Antibody variants against a NUDIX hydrolase

The target is a NUDIX hydrolase from the Bacteroidota/Chlorobiota group: MPGYFPHFLILKLATLLYIKNSKNEFLLLERAKDPNKGLVSPPGGKLKTDIPESPFACAVREANEECGLVSDCNDWKLRGIITEFEYPALGNIMIFIMEYKKPFDTLPNEFSEGKFKFVSPENFKNYNIPETDKLFLWNFVLNNDDFFSIHIDCSVNPYKLTTEVK

The starting antibody Fv, with heavy (H:) and light (L:) chains each numbered sequentially: VH: QVQLKESGPGLVAPSQSLSITCTVSGFPLTRYNVHWVRQPPGKGLEWLGVITSSGRAMYNSALMSRLSINRDNSKSQVFLKLNSLQTDDTAIYYCARGSHDDDDYFEYWGQGTLVTVSA VL: DIQMTQSPASLSASVGETVTITCRASENIMAYLAWYQHKQGKSPQLLVYNAIYLEEGVPSRFSGSGSGTQFSLKINSLQPEDFGSYYCQHYVELPLTFGGGTKLEIK

Every structure here is predicted, and every effect comes from comparing modelled interfaces rather than from measurement.

What happens when the starting design takes H:Arg56 to Ile and L:Glu93 to Ile? The pair is predicted to boost binding. H:Ile56 still rests against target Asp50, though without the arginine's hydrogen bond to that residue's backbone. L:Glu93 grazes target Phe5, His7 and Ile10, whereas L:Ile93 grazes only Ile10. Elsewhere, H:Glu107 loses its salt bridge to target Lys33, and L:Glu27 leaves target His7. Removing a charge beside hydrophobic residues may help, but the contacts do not clearly explain the gain. Both edits enter the template, the best design so far and the base for further edits.

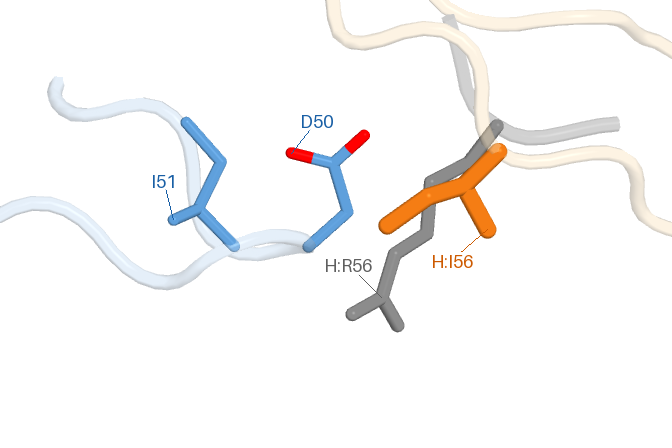
H:Arg56 to Ile beside target Asp50 and Ile51, with the old side chain gray, the new one orange and target residues blue. Each close-up shows one of several predicted models, with close polar atoms joined by dashes; some don't hold up in repeat predictions, and the text doesn't count them.

How does the template respond to H:Ser54 to Gly with L:Tyr53 to Asn? Predicted binding is much weaker, and neither edit is kept. In the template, H:Ser54 hydrogen bonds to target Asp50 and touches Ile51, while L:Tyr53 lies against target Asp34 and Pro35. The variant cannot be placed reliably on the target, so its contacts are unknown. Losing the serine hydroxyl, the aromatic ring or both could be responsible.

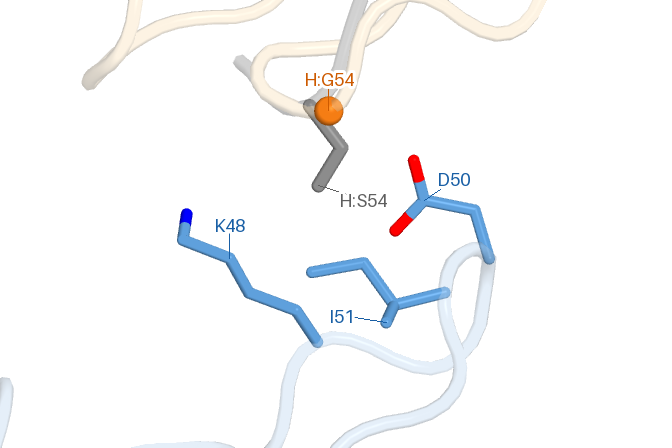
H:Ser54 to Gly, with target Lys48, Asp50 and Ile51.

What follows from L:Tyr32 to Trp and L:Tyr53 to Met? This variant ranks far worse, so the template stands. L:Tyr32 normally sits against target Lys12 and Leu90 and hydrogen bonds to the Leu90 backbone. Tryptophan is bulkier and lacks the hydroxyl, and methionine offers target Pro35 no flat ring. With no trustworthy pose, either explanation remains a guess.

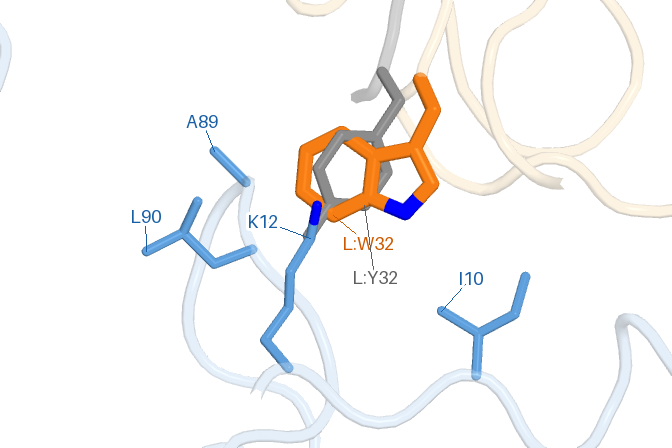
L:Tyr32 to Trp among target Ile10, Lys12, Ala89 and Leu90.

Where do L:Asn28 to Thr and L:Tyr32 to Glu leave the design? It comes out about level in the prediction, and the edits are not adopted. L:Thr28 touches target His7 as the asparagine does. L:Glu32 exchanges the tyrosine's contacts for a salt bridge to target Lys12, and a backbone hydrogen bond between L:Ala31 and target Ala89 disappears. The new charge pair may roughly repay those losses.

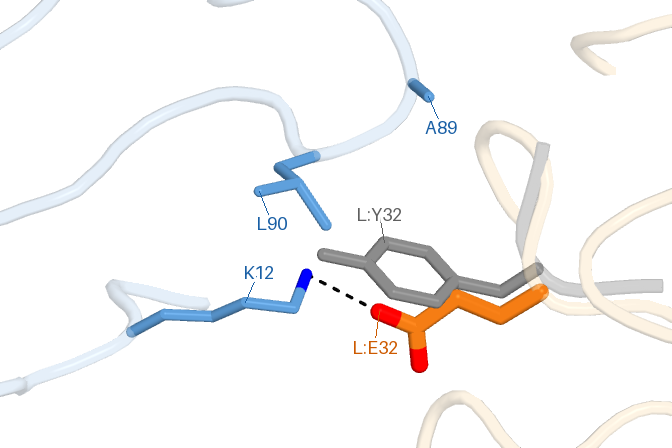
L:Tyr32 to Glu near target Lys12, Ala89 and Leu90.

What is the effect of H:Ser53 to Phe with L:Asn50 to Phe? The predicted effect is strongly negative, and both are dropped. H:Phe53 leans on target Lys48 and Asp50 but cannot make the serine's hydrogen bond to Lys48. L:Phe50 meets target Pro35 and Leu90, where the asparagine only brushes Pro35. Although L:Glu27 regains a hydrogen bond to target His7, H:Thr52 loses its packing against target Asp50, and L:Ala31 its backbone bond to target Ala89. The added rings may disturb the fit around them.

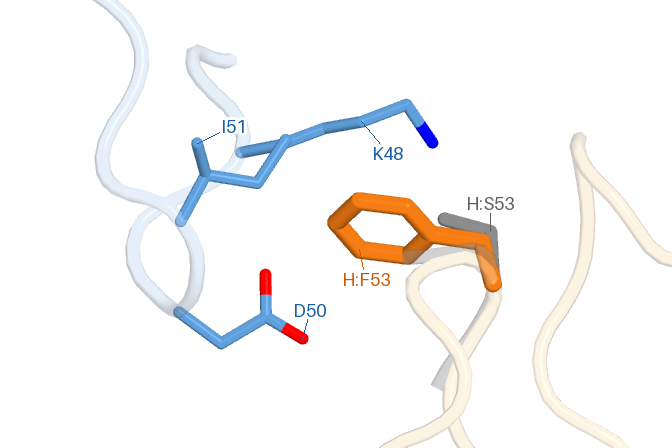
H:Ser53 to Phe beside target Lys48, Asp50 and Ile51.

How does H:Ser53 to Tyr fare alongside L:Asn28 to Gln? The variant comes out far behind in the prediction and is set aside. The original residues contact target Lys48 and His7, respectively, but no dependable pose shows what their replacements do. A second large setback with a ring at H:53 suggests that the site prefers a small polar residue, though neither variant isolates it.

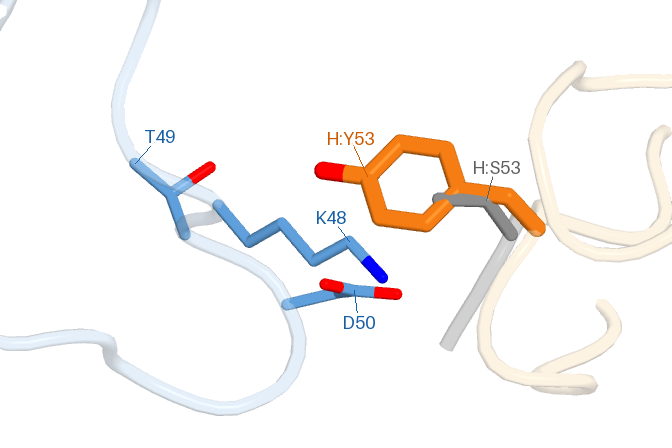
H:Ser53 to Tyr, with target Lys48, Thr49 and Asp50.

What do H:His100 to Tyr and L:Ile52 to Gln do? Predicted binding is stronger, and both join the template. In the third heavy-chain binding loop, H:His100 touches target Lys33 and Glu113 and hydrogen bonds to the latter. Tyrosine instead hydrogen bonds to target Glu66 and nestles against Glu66, Phe111 and Glu113. The salt bridge from H:Glu107 to target Lys33 also returns. Neither residue at L:52 makes a lasting contact. The longer, hydroxyl-tipped ring plausibly suits this acidic and aromatic patch, although the two edits are not tested apart.

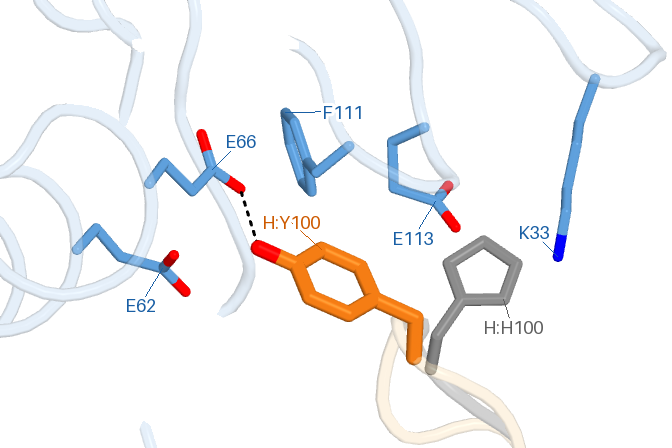
H:His100 to Tyr among target Lys33, Glu62, Glu66, Phe111 and Glu113.

What comes of H:Ala57 to Pro with L:Met30 to Ile? The variant ranks better and becomes the template. L:Met30 only skims target His7, Ile10, Ala89, Leu90 and Gly91, whereas isoleucine settles against the last three. A branched, less flexible side chain may fit that nonpolar loop more snugly. H:57 has no consistent target contact before or after, but proline could contribute by stiffening its own loop.

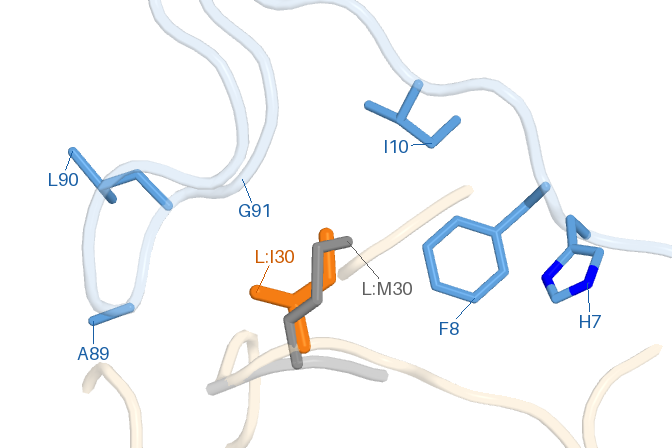
L:Met30 to Ile, with target His7, Phe8, Ile10, Ala89, Leu90 and Gly91.

How do H:Ser54 to Arg and L:Tyr53 to Phe compare with this template? Predicted binding is essentially unchanged, and the template stays. H:Arg54 gives up the hydrogen bond to target Asp50 but bonds to the Ile51 backbone, forms a salt bridge with Glu53 and lies along Lys48 and Asp50. H:Ile56 gains contact with target Ile51. Possibly offsetting this, H:Arg31 approaches the like-charged target Lys48, and L:Ile93 loses target Ile10. L:Phe53 preserves the contacts with target Asp34 and Pro35, suggesting that they do not need the hydroxyl.

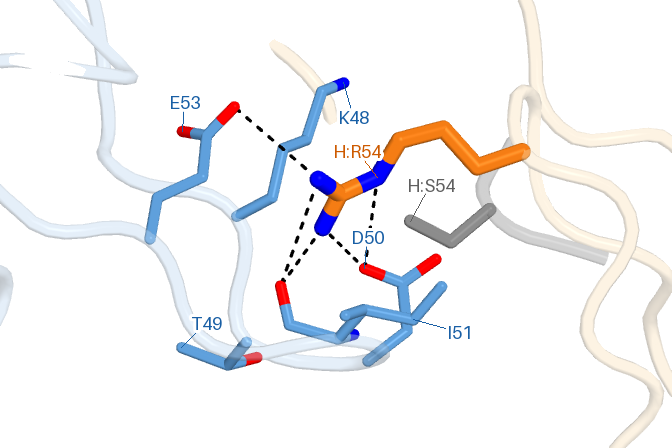
H:Ser54 to Arg near target Lys48, Asp50, Ile51 and Glu53.

What results from H:Asp101 to Trp and L:Ala31 to Asp? They are predicted to diminish binding sharply and are discarded. H:Asp101 hydrogen bonds through its backbone to target Lys46, despite sitting near the like-charged Glu113. Tryptophan instead contacts target Lys12, Ala14, Lys46 and Leu90, while L:Asp31 abandons target Ala89 and just brushes His7. The binder shifts: H:Thr30 gains a backbone hydrogen bond to target Lys48, and H:Arg31 gains salt bridges to target Glu62 and Glu66. However, H:Tyr100 loses target Glu66, Phe111 and Glu113. The new contacts apparently fail to replace those displaced.

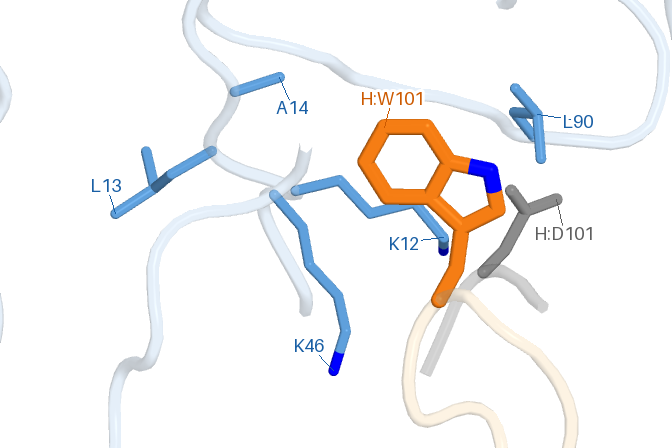
H:Asp101 to Trp, with the old binder laid onto the new pose, near target Lys12, Ala14, Lys46 and Leu90.

How does the design do with H:Tyr100 to Gly and L:Val92 to Ile? It comes out behind in the prediction, leaving the template in place. Glycine has no side chain to reach target Glu66, Phe111 or Glu113. L:Val92 touches target Phe8 and Ile10, but isoleucine keeps only Ile10, and neighbouring L:Ile93 loses its own contact there. Both sites shed contacts, so either may contribute.

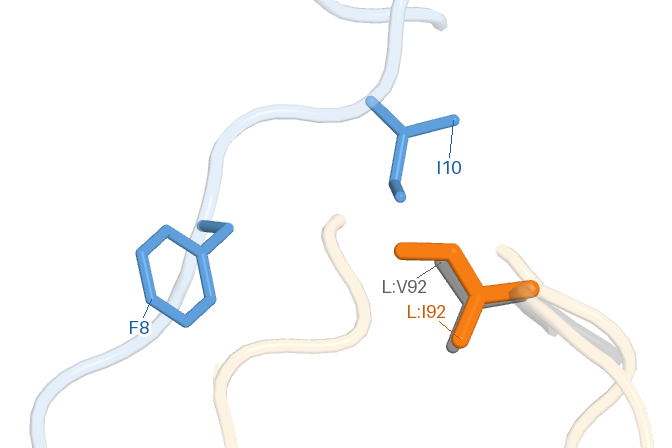
L:Val92 to Ile beside target Phe8 and Ile10.

What about H:Asn33 to Asp together with L:Ile93 to Pro? The predicted effect is roughly neutral, and neither is carried forward. H:33 makes no stable target contact in either form. Proline gives up target Ile10 and L:Val92 loses target Phe8, but L:Ile30 picks up Ile10, and H:Asp102 gains a backbone hydrogen bond to target Lys46. These changes may cancel.

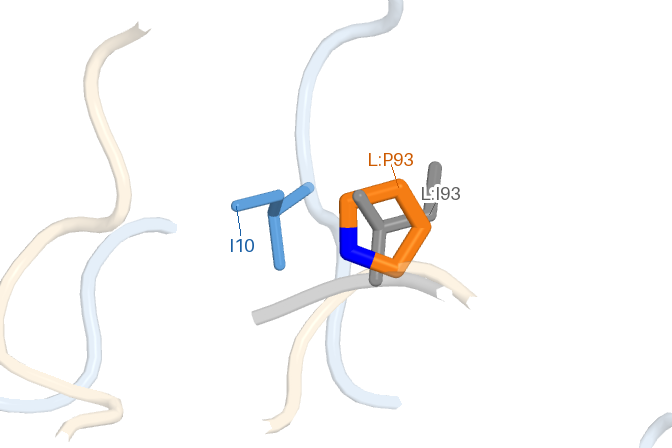
L:Ile93 to Pro, with target Ile10.

Where does a variant with H:Ile56 to Val and H:Tyr105 to Val rank? It ranks worse, so the template is retained. H:Val56 touches target Asp50 just as isoleucine does, and neither residue at H:105 steadily engages the target. The contacts do not explain this result.

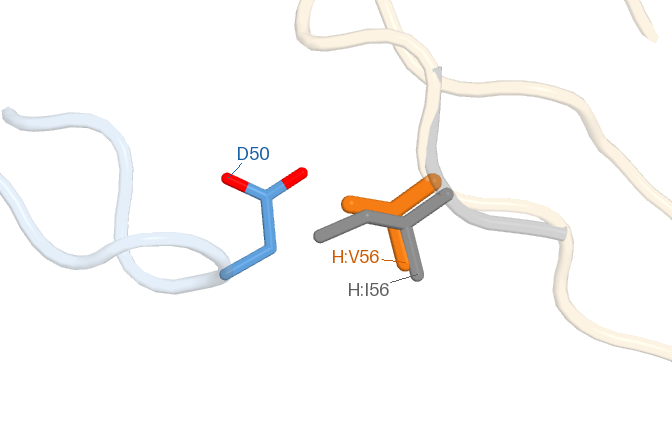
H:Ile56 to Val next to target Asp50.

What happens with L:Tyr49 to Val and L:Tyr53 to Gly? Predicted binding is weaker, and both tyrosines stay. L:Tyr49, a framework residue, hydrogen bonds to the backbone of target Asp34, while L:Tyr53 covers Asp34 and Pro35. Neither replacement holds a target contact, and L:Val92 also loses target Phe8. Releasing the Asp34 loop is a likely cause.

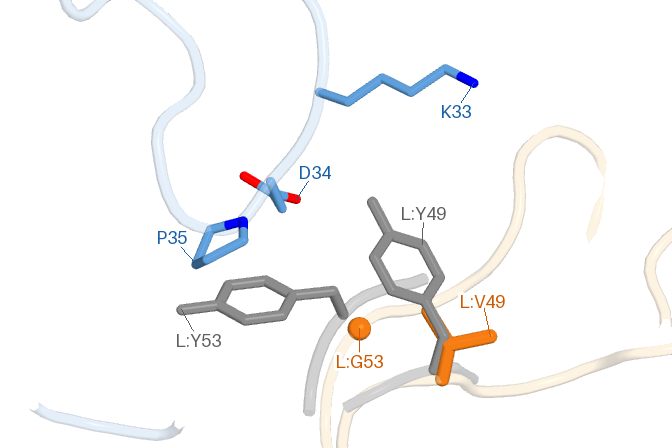
L:Tyr53 to Gly and L:Tyr49 to Val, with target Lys33, Asp34 and Pro35.

How do H:Tyr100 to Lys and L:Tyr53 to Lys fare? They come out far behind in the prediction and are not kept. H:Lys100 forms a salt bridge with target Glu66 and still touches Glu113, but loses Phe111. L:Lys53 retains target Pro35 but not Asp34. Also gone are the contacts of L:Ile30, L:Tyr49 and L:Val92 with target Leu90, Asp34 and Phe8, respectively. Complementary charge seems a poor substitute for a ring at one or both sites.

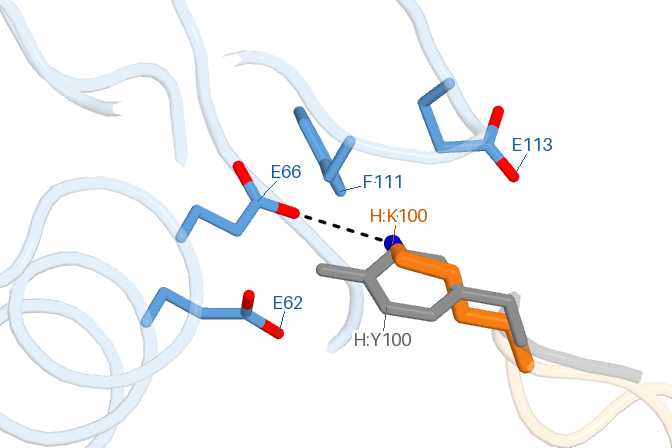
H:Tyr100 to Lys among target Glu62, Glu66, Phe111 and Glu113.

The best design overall carries H:Arg56 to Ile, H:Ala57 to Pro, H:His100 to Tyr, L:Met30 to Ile, L:Ile52 to Gln and L:Glu93 to Ile. It ranks far better than the start, and its interface is predicted with confidence.

Its sequence is: VH: QVQLKESGPGLVAPSQSLSITCTVSGFPLTRYNVHWVRQPPGKGLEWLGVITSSGIPMYNSALMSRLSINRDNSKSQVFLKLNSLQTDDTAIYYCARGSYDDDDYFEYWGQGTLVTVSA VL: DIQMTQSPASLSASVGETVTITCRASENIIAYLAWYQHKQGKSPQLLVYNAQYLEEGVPSRFSGSGSGTQFSLKINSLQPEDFGSYYCQHYVILPLTFGGGTKLEIK

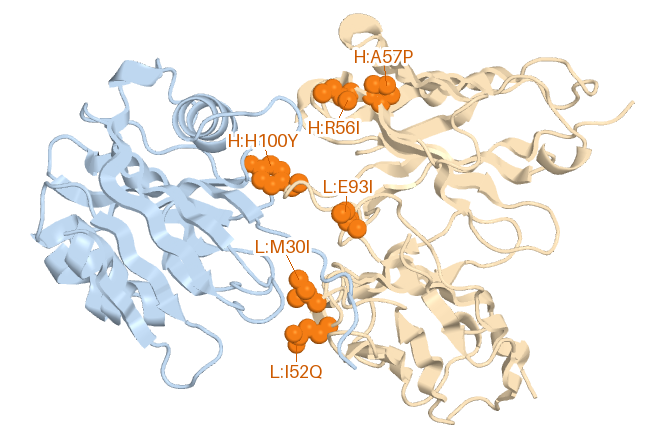
The final complex, with the target pale blue, the binder pale orange and side chains that differ from the start as orange spheres.

For this target, the predictions favor aromatic rings at two sites: tyrosine at H:100, against target Glu66, Phe111 and Glu113, and tyrosine or phenylalanine at L:53, over target Asp34 and Pro35 with support from L:Tyr49. They favor compact nonpolar residues at L:30 and L:31 for the target's Ala89 to Gly91 loop, at L:92 and L:93 for its Phe8 and Ile10, and isoleucine at H:56 beside its Asp50. Since all edits come in pairs, these individual preferences are inferences.

Polar contacts complete the modelled interface. H:Thr52, H:Ser53 and H:Ser54 supply hydrogen bonds around target Lys48 and Asp50, while H:Arg31, H:Asp103 and H:Glu107 pair with target Glu65, Lys46 and Lys33. L:Tyr32 spans target Lys12 and Leu90, though glutamate appears tolerated there, as does arginine at H:54. The predictions disfavor variants that put bulky rings at H:53 or L:50, put tryptophan at H:101 or L:32, or remove the rings at H:100 and L:53, even when new contacts form.